Fitting a nanobody to a MoaD family protein

How can one binder satisfy a surface that mixes aromatic rings, charged side chains and a glycine-rich tail? Rings favor being covered, charges need partners or water, and glycine offers little but backbone. This is the problem posed by a MoaD family protein from Methanosarcinales, approached here with a 119-residue nanobody. All structures and changes in binding below come from computer prediction, with nothing measured at the bench.

Target sequence: MVIVKFFSTLRNITEVREAIIEQEGSVYDILNALLSNYGDLKEAIFDEKGDIYINILLNGRNIEYLNGPATMVSQHDTLYLFPPIAGG

Starting nanobody: QVQLQESGGGLVQAGGSLRLSCAASGSIESIEVAGWYRQAPGKLRELVAAIDDDGDTNYADSVKGRFTISRDNAKNTVYLQMNSLKAEDTAVYYCNAIIEYRGILGQYWGQGTQVTVSS

Modelled complex:
Amino acid sequence: MVIVKFFSTLRNITEVREAIIEQEGSVYDILNALLSNYGDLKEAIFDEKGDIYINILLNGRNIEYLNGPATMVSQHDTLYLFPPIAGG
Amino acid sequence: QVQLQESGGGLVQAGGSLRLSCAASGSIESIEVAGWYRQAPGKLRELVAAIDDDGDTNYADSVKGRFTISRDNAKNTVYLQMNSLKAEDTAVYYCNAIIEYRGILGQYWGQGTQVTVSS
Repeated sequence: MVIVKFFSTLRNITEVREAIIEQEGSVYDILNALLSNYGDLKEAIFDEKGDIYINILLNGRNIEYLNGPATMVSQHDTLYLFPPIAGG
Repeated sequence: QVQLQESGGGLVQAGGSLRLSCAASGSIESIEVAGWYRQAPGKLRELVAAIDDDGDTNYADSVKGRFTISRDNAKNTVYLQMNSLKAEDTAVYYCNAIIEYRGILGQYWGQGTQVTVSS
């Protein structure tokens, strides 16, 4: 049971604040599992090459400081999905 | 244009308590996610606690039951109540927040506040 929370324009696409994914795996695996119920997210999350271009936090920590899309996600973890974030 | 300012750090004896504050100022409509990170000398910066716009929280295992993150949206301020402090909690504590203004998201860091726990 992985919780996925959607923010900003991604939330507008899903029309829900969060979803539950009943599998474990890499961030990449969890995102692909979401497409089964939220197919409109595909072009919002993945570029033409299938690479992730959105900002993702695992339990509040940006995955770029972990293993990127290969970061492993366990049950009870929460993923936070944001559209690309403008620099501050 | 957002600034995050931490306060409340200092020297405290083991077993004591401190409350950190992170005040956000500038162009702010909502704080989507905010958190506290810490970095001890020679170590990587690690997440301590995070809180989102629903009030849901996440804690590092090392601080569960001792630290509580909270937020006051009217003041654009995030707090970390740190109880039962241990020497291993000694670190610089940084506030981080993802903040929305006029539909645009930005991520911001504070400059840090030192917490030192003496035995």

Residues are numbered sequentially along each chain, without an antibody numbering scheme. In the starting model, the nanobody's CDR1 loop lies against the target's F7, Y80 and F82. Aspartates in CDR2 face the target's K5, R11 and R17, while CDR3 runs along the tail, I85 to G88. Each mutant is built on and compared with the best design so far, the incumbent. Edits are always in the nanobody.

1. What does I104F, an aromatic edit in CDR3, do? Predicted binding is essentially unchanged. I104 only grazes the target's A86, and the phenylalanine finds no lasting contact, so the ring seems to add nothing here. The starting design remains the incumbent.

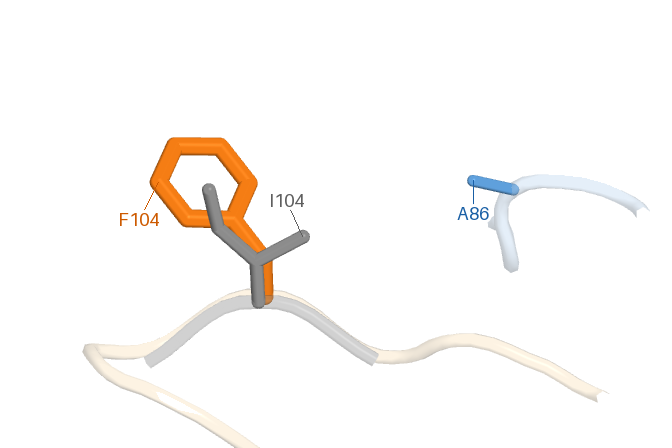
I104F near the target's A86, with the old side chain in gray, the new one in orange and the target in blue. In every panel, a dashed line is a polar contact in that particular model; some don't hold up in repeat predictions, and the text doesn't count them.

2. How does the CDR3 edit I98S fare? It is predicted to diminish binding sharply and is dropped. I98 rests on the target's L57, F82 and I85, whereas the serine mutant cannot be placed with confidence. A small polar side chain probably leaves this greasy patch poorly covered.

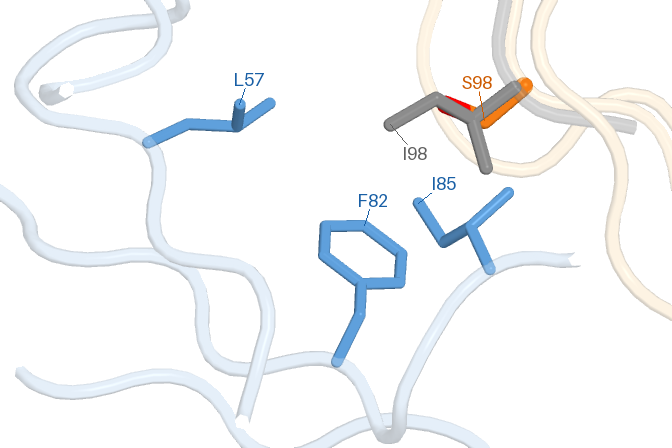
I98S laid onto the earlier design's pose, with the target's L57, F82 and I85.

3. What happens with D53W in CDR2? The mutant is predicted to bind worse and is set aside. D53 forms salt bridges with the target's R11 and R17. Tryptophan removes the charge and adds bulk, but with no reliable pose, it is unclear which matters.

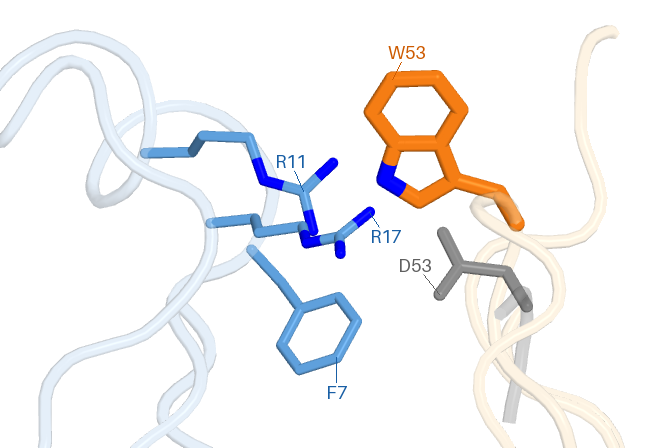
D53W with the target's F7, R11 and R17.

4. What about N58L in CDR2 together with G106P in CDR3? The pair is predicted to bind far worse, and neither edit is kept. N58 lies against the target's N59 and hydrogen-bonds to Y80, while G106 brushes I85 and A86. Leucine cannot make that bond, and proline restricts the backbone. The mutant's pose is uncertain, and either edit could be responsible.

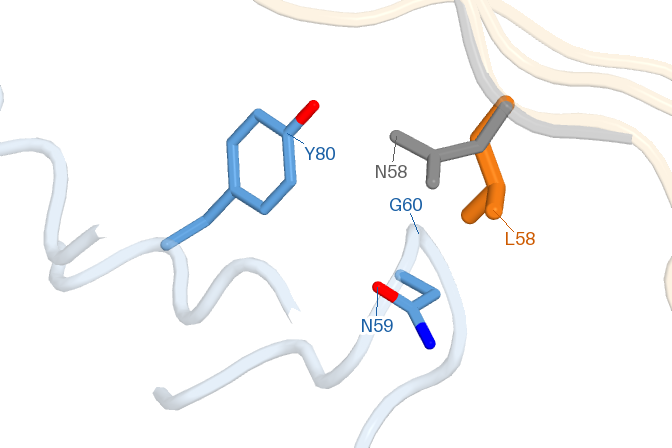
N58L laid onto the earlier design's pose, with the target's N59, G60 and Y80.

5. Does combining D53N in CDR2 with G103D in CDR3 make a difference? Predicted binding stays about level, so the incumbent stands. N53 gives up both salt bridges and only skims the target's F7, R11 and R17, while D103 loses glycine's faint touch on S8. Unless the edits offset each other, those bridges seem dispensable, which points to bulk as tryptophan's problem.

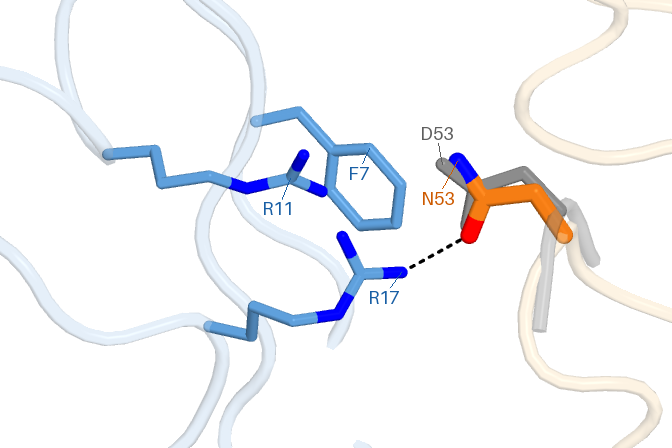
D53N with the target's F7, R11 and R17.

6. What does G106Y bring to CDR3? It is predicted to boost binding, and this mutant becomes the incumbent. Where glycine hardly reaches the target's I85 and A86, tyrosine lies against A86, G87 and G88. A flat ring plausibly suits this stretch because the glycines leave their backbone exposed.

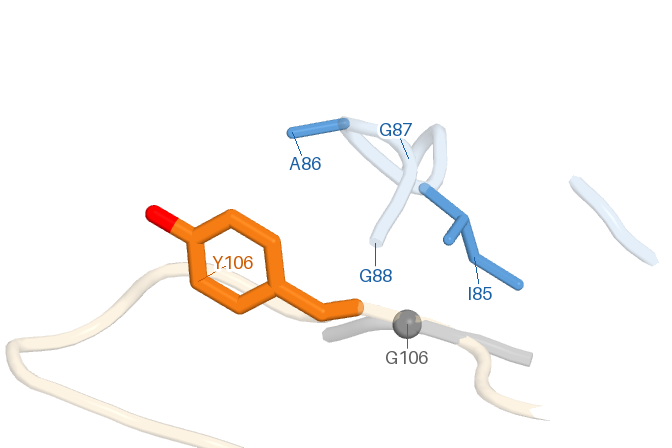
G106Y with the target's I85, A86, G87 and G88.

7. How do E32D in CDR1 and D52V in CDR2 work together? They are predicted to diminish binding, so the pair is not adopted. Residue 32 stays on the target's F7. V52 touches F7 and Y80 but cannot keep aspartate's salt bridge with K5. The nanobody's V33 also leaves Y80, and D54 loses its bridge to R17. Lost charge pairing is a possible cause, though this mutant alone cannot separate the edits.

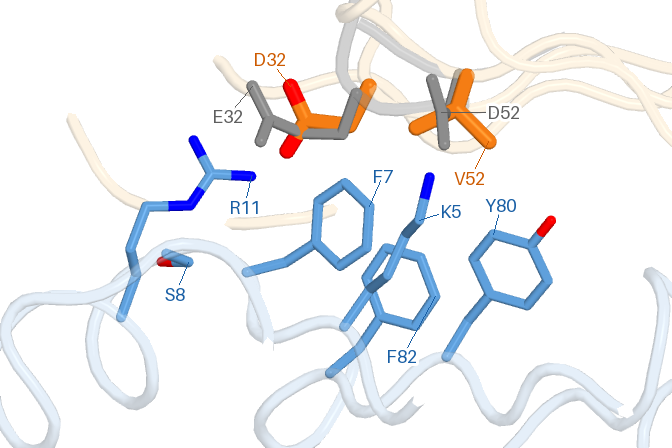
D52V and E32D with the target's K5, F7, S8, R11, Y80 and F82.

8. And E32D by itself? This mutant is predicted to bind better and takes over as the incumbent. Both acids rest on the target's F7, so the contacts do not explain the gain. The comparison does implicate D52V in the previous loss.

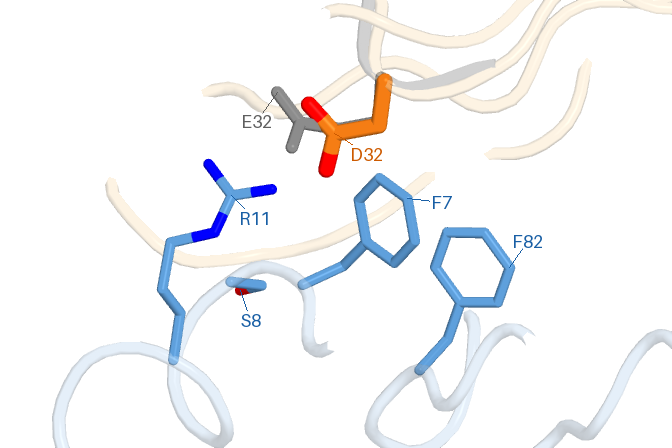
E32D with the target's F7, S8, R11 and F82.

9. Does R102H in CDR3 alter anything? The prediction hardly moves, and R102 stays. Neither arginine nor histidine keeps a stable contact with the target, which probably explains the indifference.

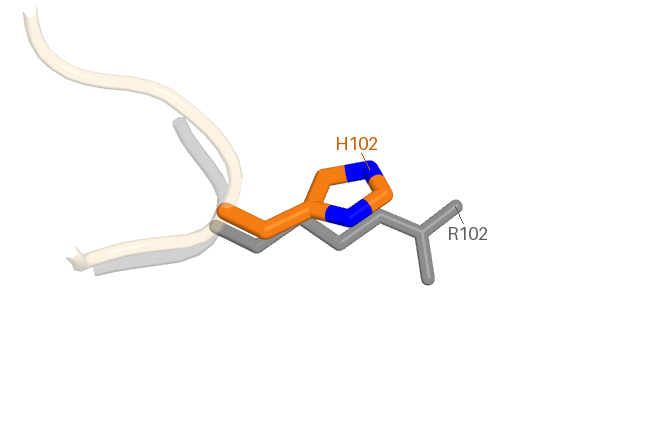
R102H, with no target residue close enough to be drawn.

10. How does D53F do in CDR2? It is predicted to diminish binding and is discarded. The ring leans on the target's R17 in place of the salt bridges to R11 and R17. Elsewhere, the nanobody's E100 pairs with R11 and G103 makes a backbone hydrogen bond to S8, but I98 slips off I85. With asparagine apparently tolerated and two aromatics disfavored, position 53 seems to prefer a compact polar residue.

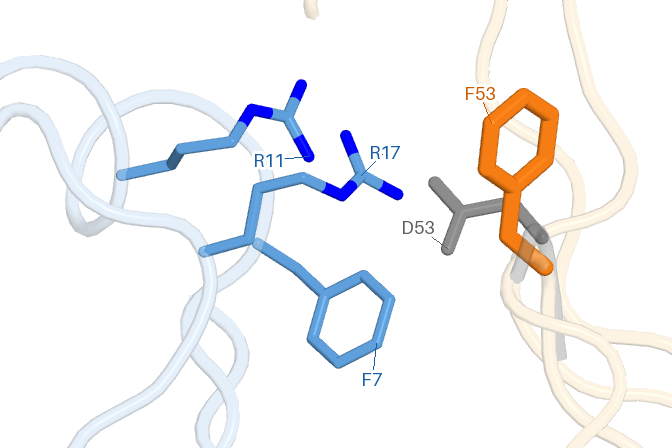
D53F with the target's F7, R11 and R17.

11. What follows from V33F in CDR1 plus I104F in CDR3? The mutant is predicted to bind far better, and both edits enter the incumbent. V33 touches the target's F7, Y80 and F82; F33 leaves F7, keeps the other two and reaches L57 and G60. F104 now settles on A86. Meanwhile, the nanobody's D52 shifts from Y80 to F7, D56 lies against K5, and I98 loses I85.

Since I104F alone changes little in the first mutant, the likelier source of the gain is F33 covering more of the hydrophobic face. V33F is not tested alone, however, so the two may cooperate.

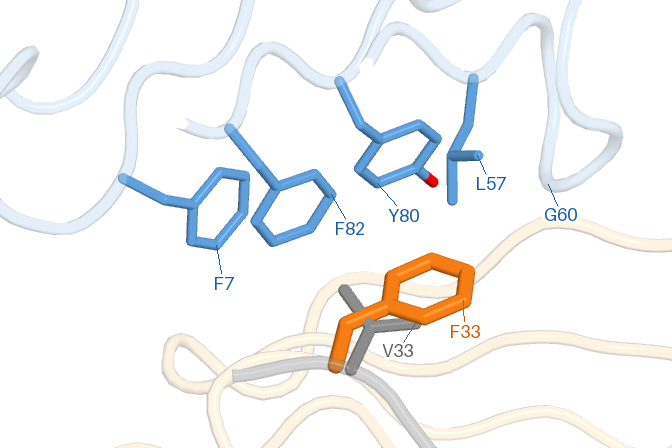
V33F with the target's F7, L57, G60, Y80 and F82.

12. What is the effect of Y106I in CDR3? The mutant is predicted to bind worse, so tyrosine stays. Isoleucine keeps the target's A86 but misses G87, and the nanobody's F104 loses A86. The nanobody's Q107 moves its backbone hydrogen bonding from G87 to A86 and G88, and I98 regains I85. A branched side chain apparently covers the tail less well than a ring.

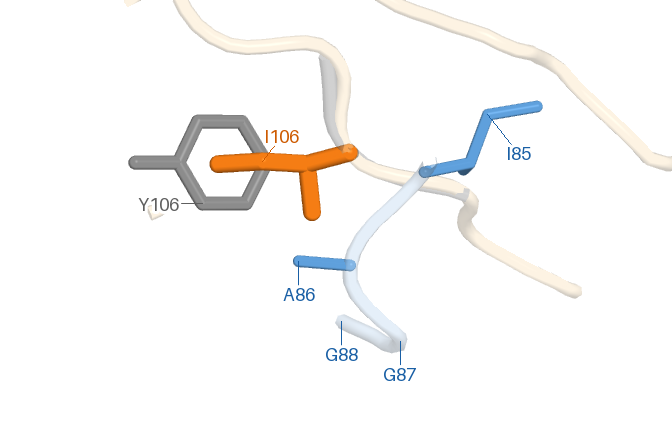
Y106I with the target's I85, A86, G87 and G88.

13. What if D32L in CDR1 accompanies F104K in CDR3? Predicted binding is about the same, and neither edit is carried forward. L32 still meets the target's F7, and K104 still meets A86. The nanobody's E100 gains a hydrogen bond to S8, while framework residue L47 loses R61. Barring compensation between the edits, neither the charge at 32 nor the ring at 104 looks essential.

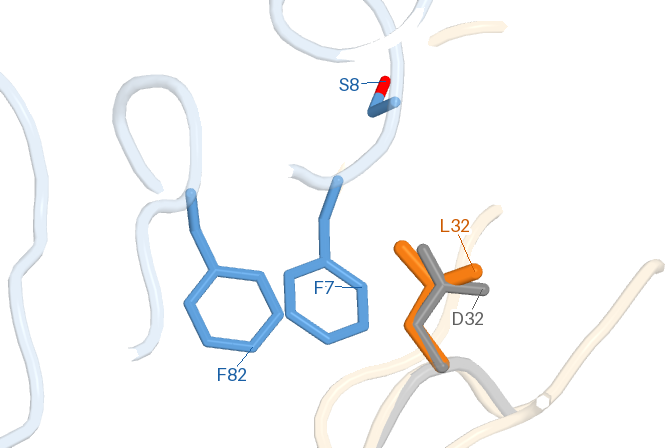
D32L with the target's F7, S8 and F82.

14. Where does F104G in CDR3 lead? It is predicted to diminish binding, and the incumbent holds. Glycine loses the contact with the target's A86, although the nanobody's I98 and Q107 pick up I85. In this design, position 104 seems to need a side chain, either to touch A86 or to steady the loop.

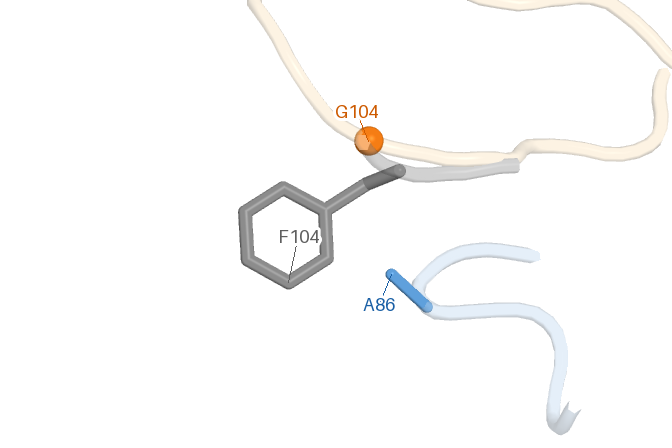
F104G with the target's A86.

15. How does Y106K compare in CDR3? The mutant is predicted to bind far worse and is rejected. Lysine retains the target's A86 but not G87. I98 regains I85, yet the nanobody's hold on the tail loosens: F104 leaves A86, Q107 loses its backbone bond to G87, and Y108 leaves G88. A flexible, charged chain is probably a poor substitute for a broad ring.

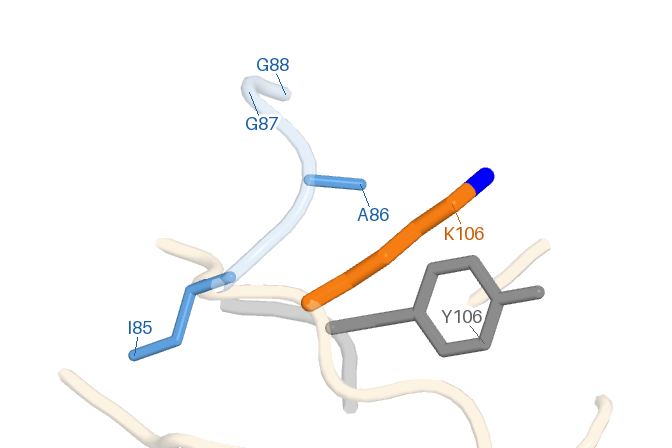
Y106K with the target's I85, A86, G87 and G88.

16. What does N58G do in CDR2? It is predicted to diminish binding greatly, so asparagine remains. In the incumbent, N58 both touches and hydrogen-bonds to the target's N59, while glycine makes no lasting contact. The nanobody's L47 also loses R61, and D56 no longer packs against K5. N58 may anchor this edge of the interface, and its loss could likewise have contributed to the result with N58L.

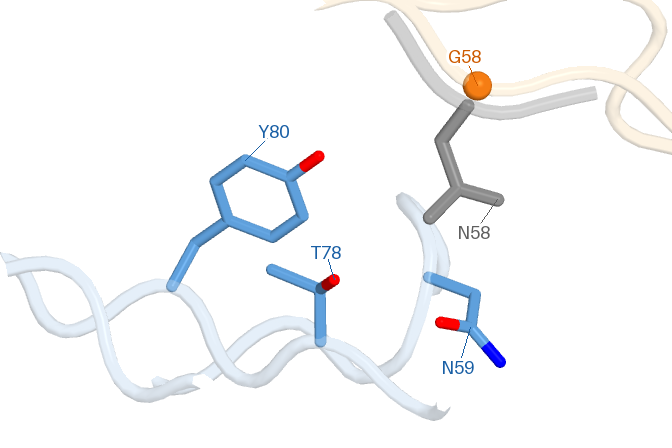
N58G with the target's N59, T78 and Y80.

17. What about F104L in CDR3? Predicted binding holds roughly steady, and F104 is retained. Leucine rests on the target's A86 as phenylalanine does, supporting the idea that this position needs some bulk but no particular ring.

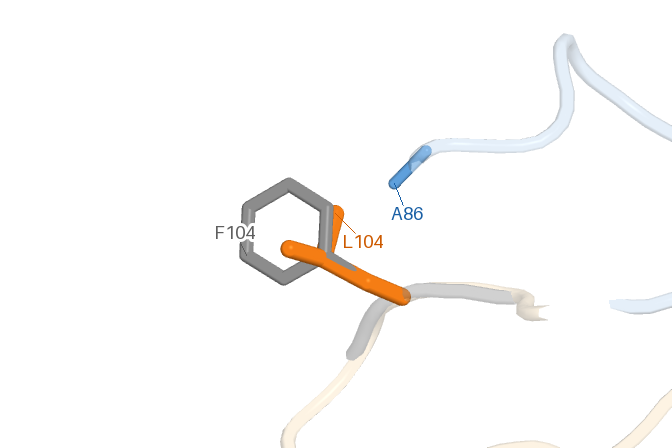
F104L with the target's A86.

The best design overall is the mutant from step 11, which carries E32D, V33F, I104F and G106Y. It is predicted to bind far better than the starting nanobody, and its interface is modelled with confidence.

Final nanobody: QVQLQESGGGLVQAGGSLRLSCAASGSIESIDFAGWYRQAPGKLRELVAAIDDDGDTNYADSVKGRFTISRDNAKNTVYLQMNSLKAEDTAVYYCNAIIEYRGFLYQYWGQGTQVTVSS

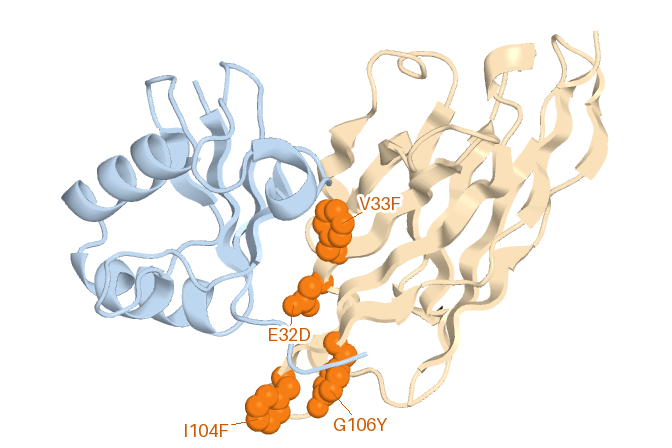
The whole final complex, with the target in pale blue, the nanobody in pale orange and the side chains that differ from the start as orange spheres.

What, then, does this target want? The predictions favor hydrophobic cover for its face around L57, Y80 and F82, supplied by the nanobody's I98 and probably by an aromatic at 33. Along the target's tail, they favor tyrosine at nanobody position 106 and a substantial side chain at 104, where phenylalanine and leucine serve about equally. L105, Q107 and Y108 also hold the tail in the model, though they are never varied.

At the polar edges, the predictions favor the nanobody's D52 opposite the target's K5, N58 beside N59, and a compact polar residue at 53 near R11 and R17. At 32, aspartate is preferred to glutamate, though an acid may not be required. The choices to avoid are serine at 98, valine at 52, large aromatics at 53, glycine at 58 or 104, and isoleucine or especially lysine in place of Y106.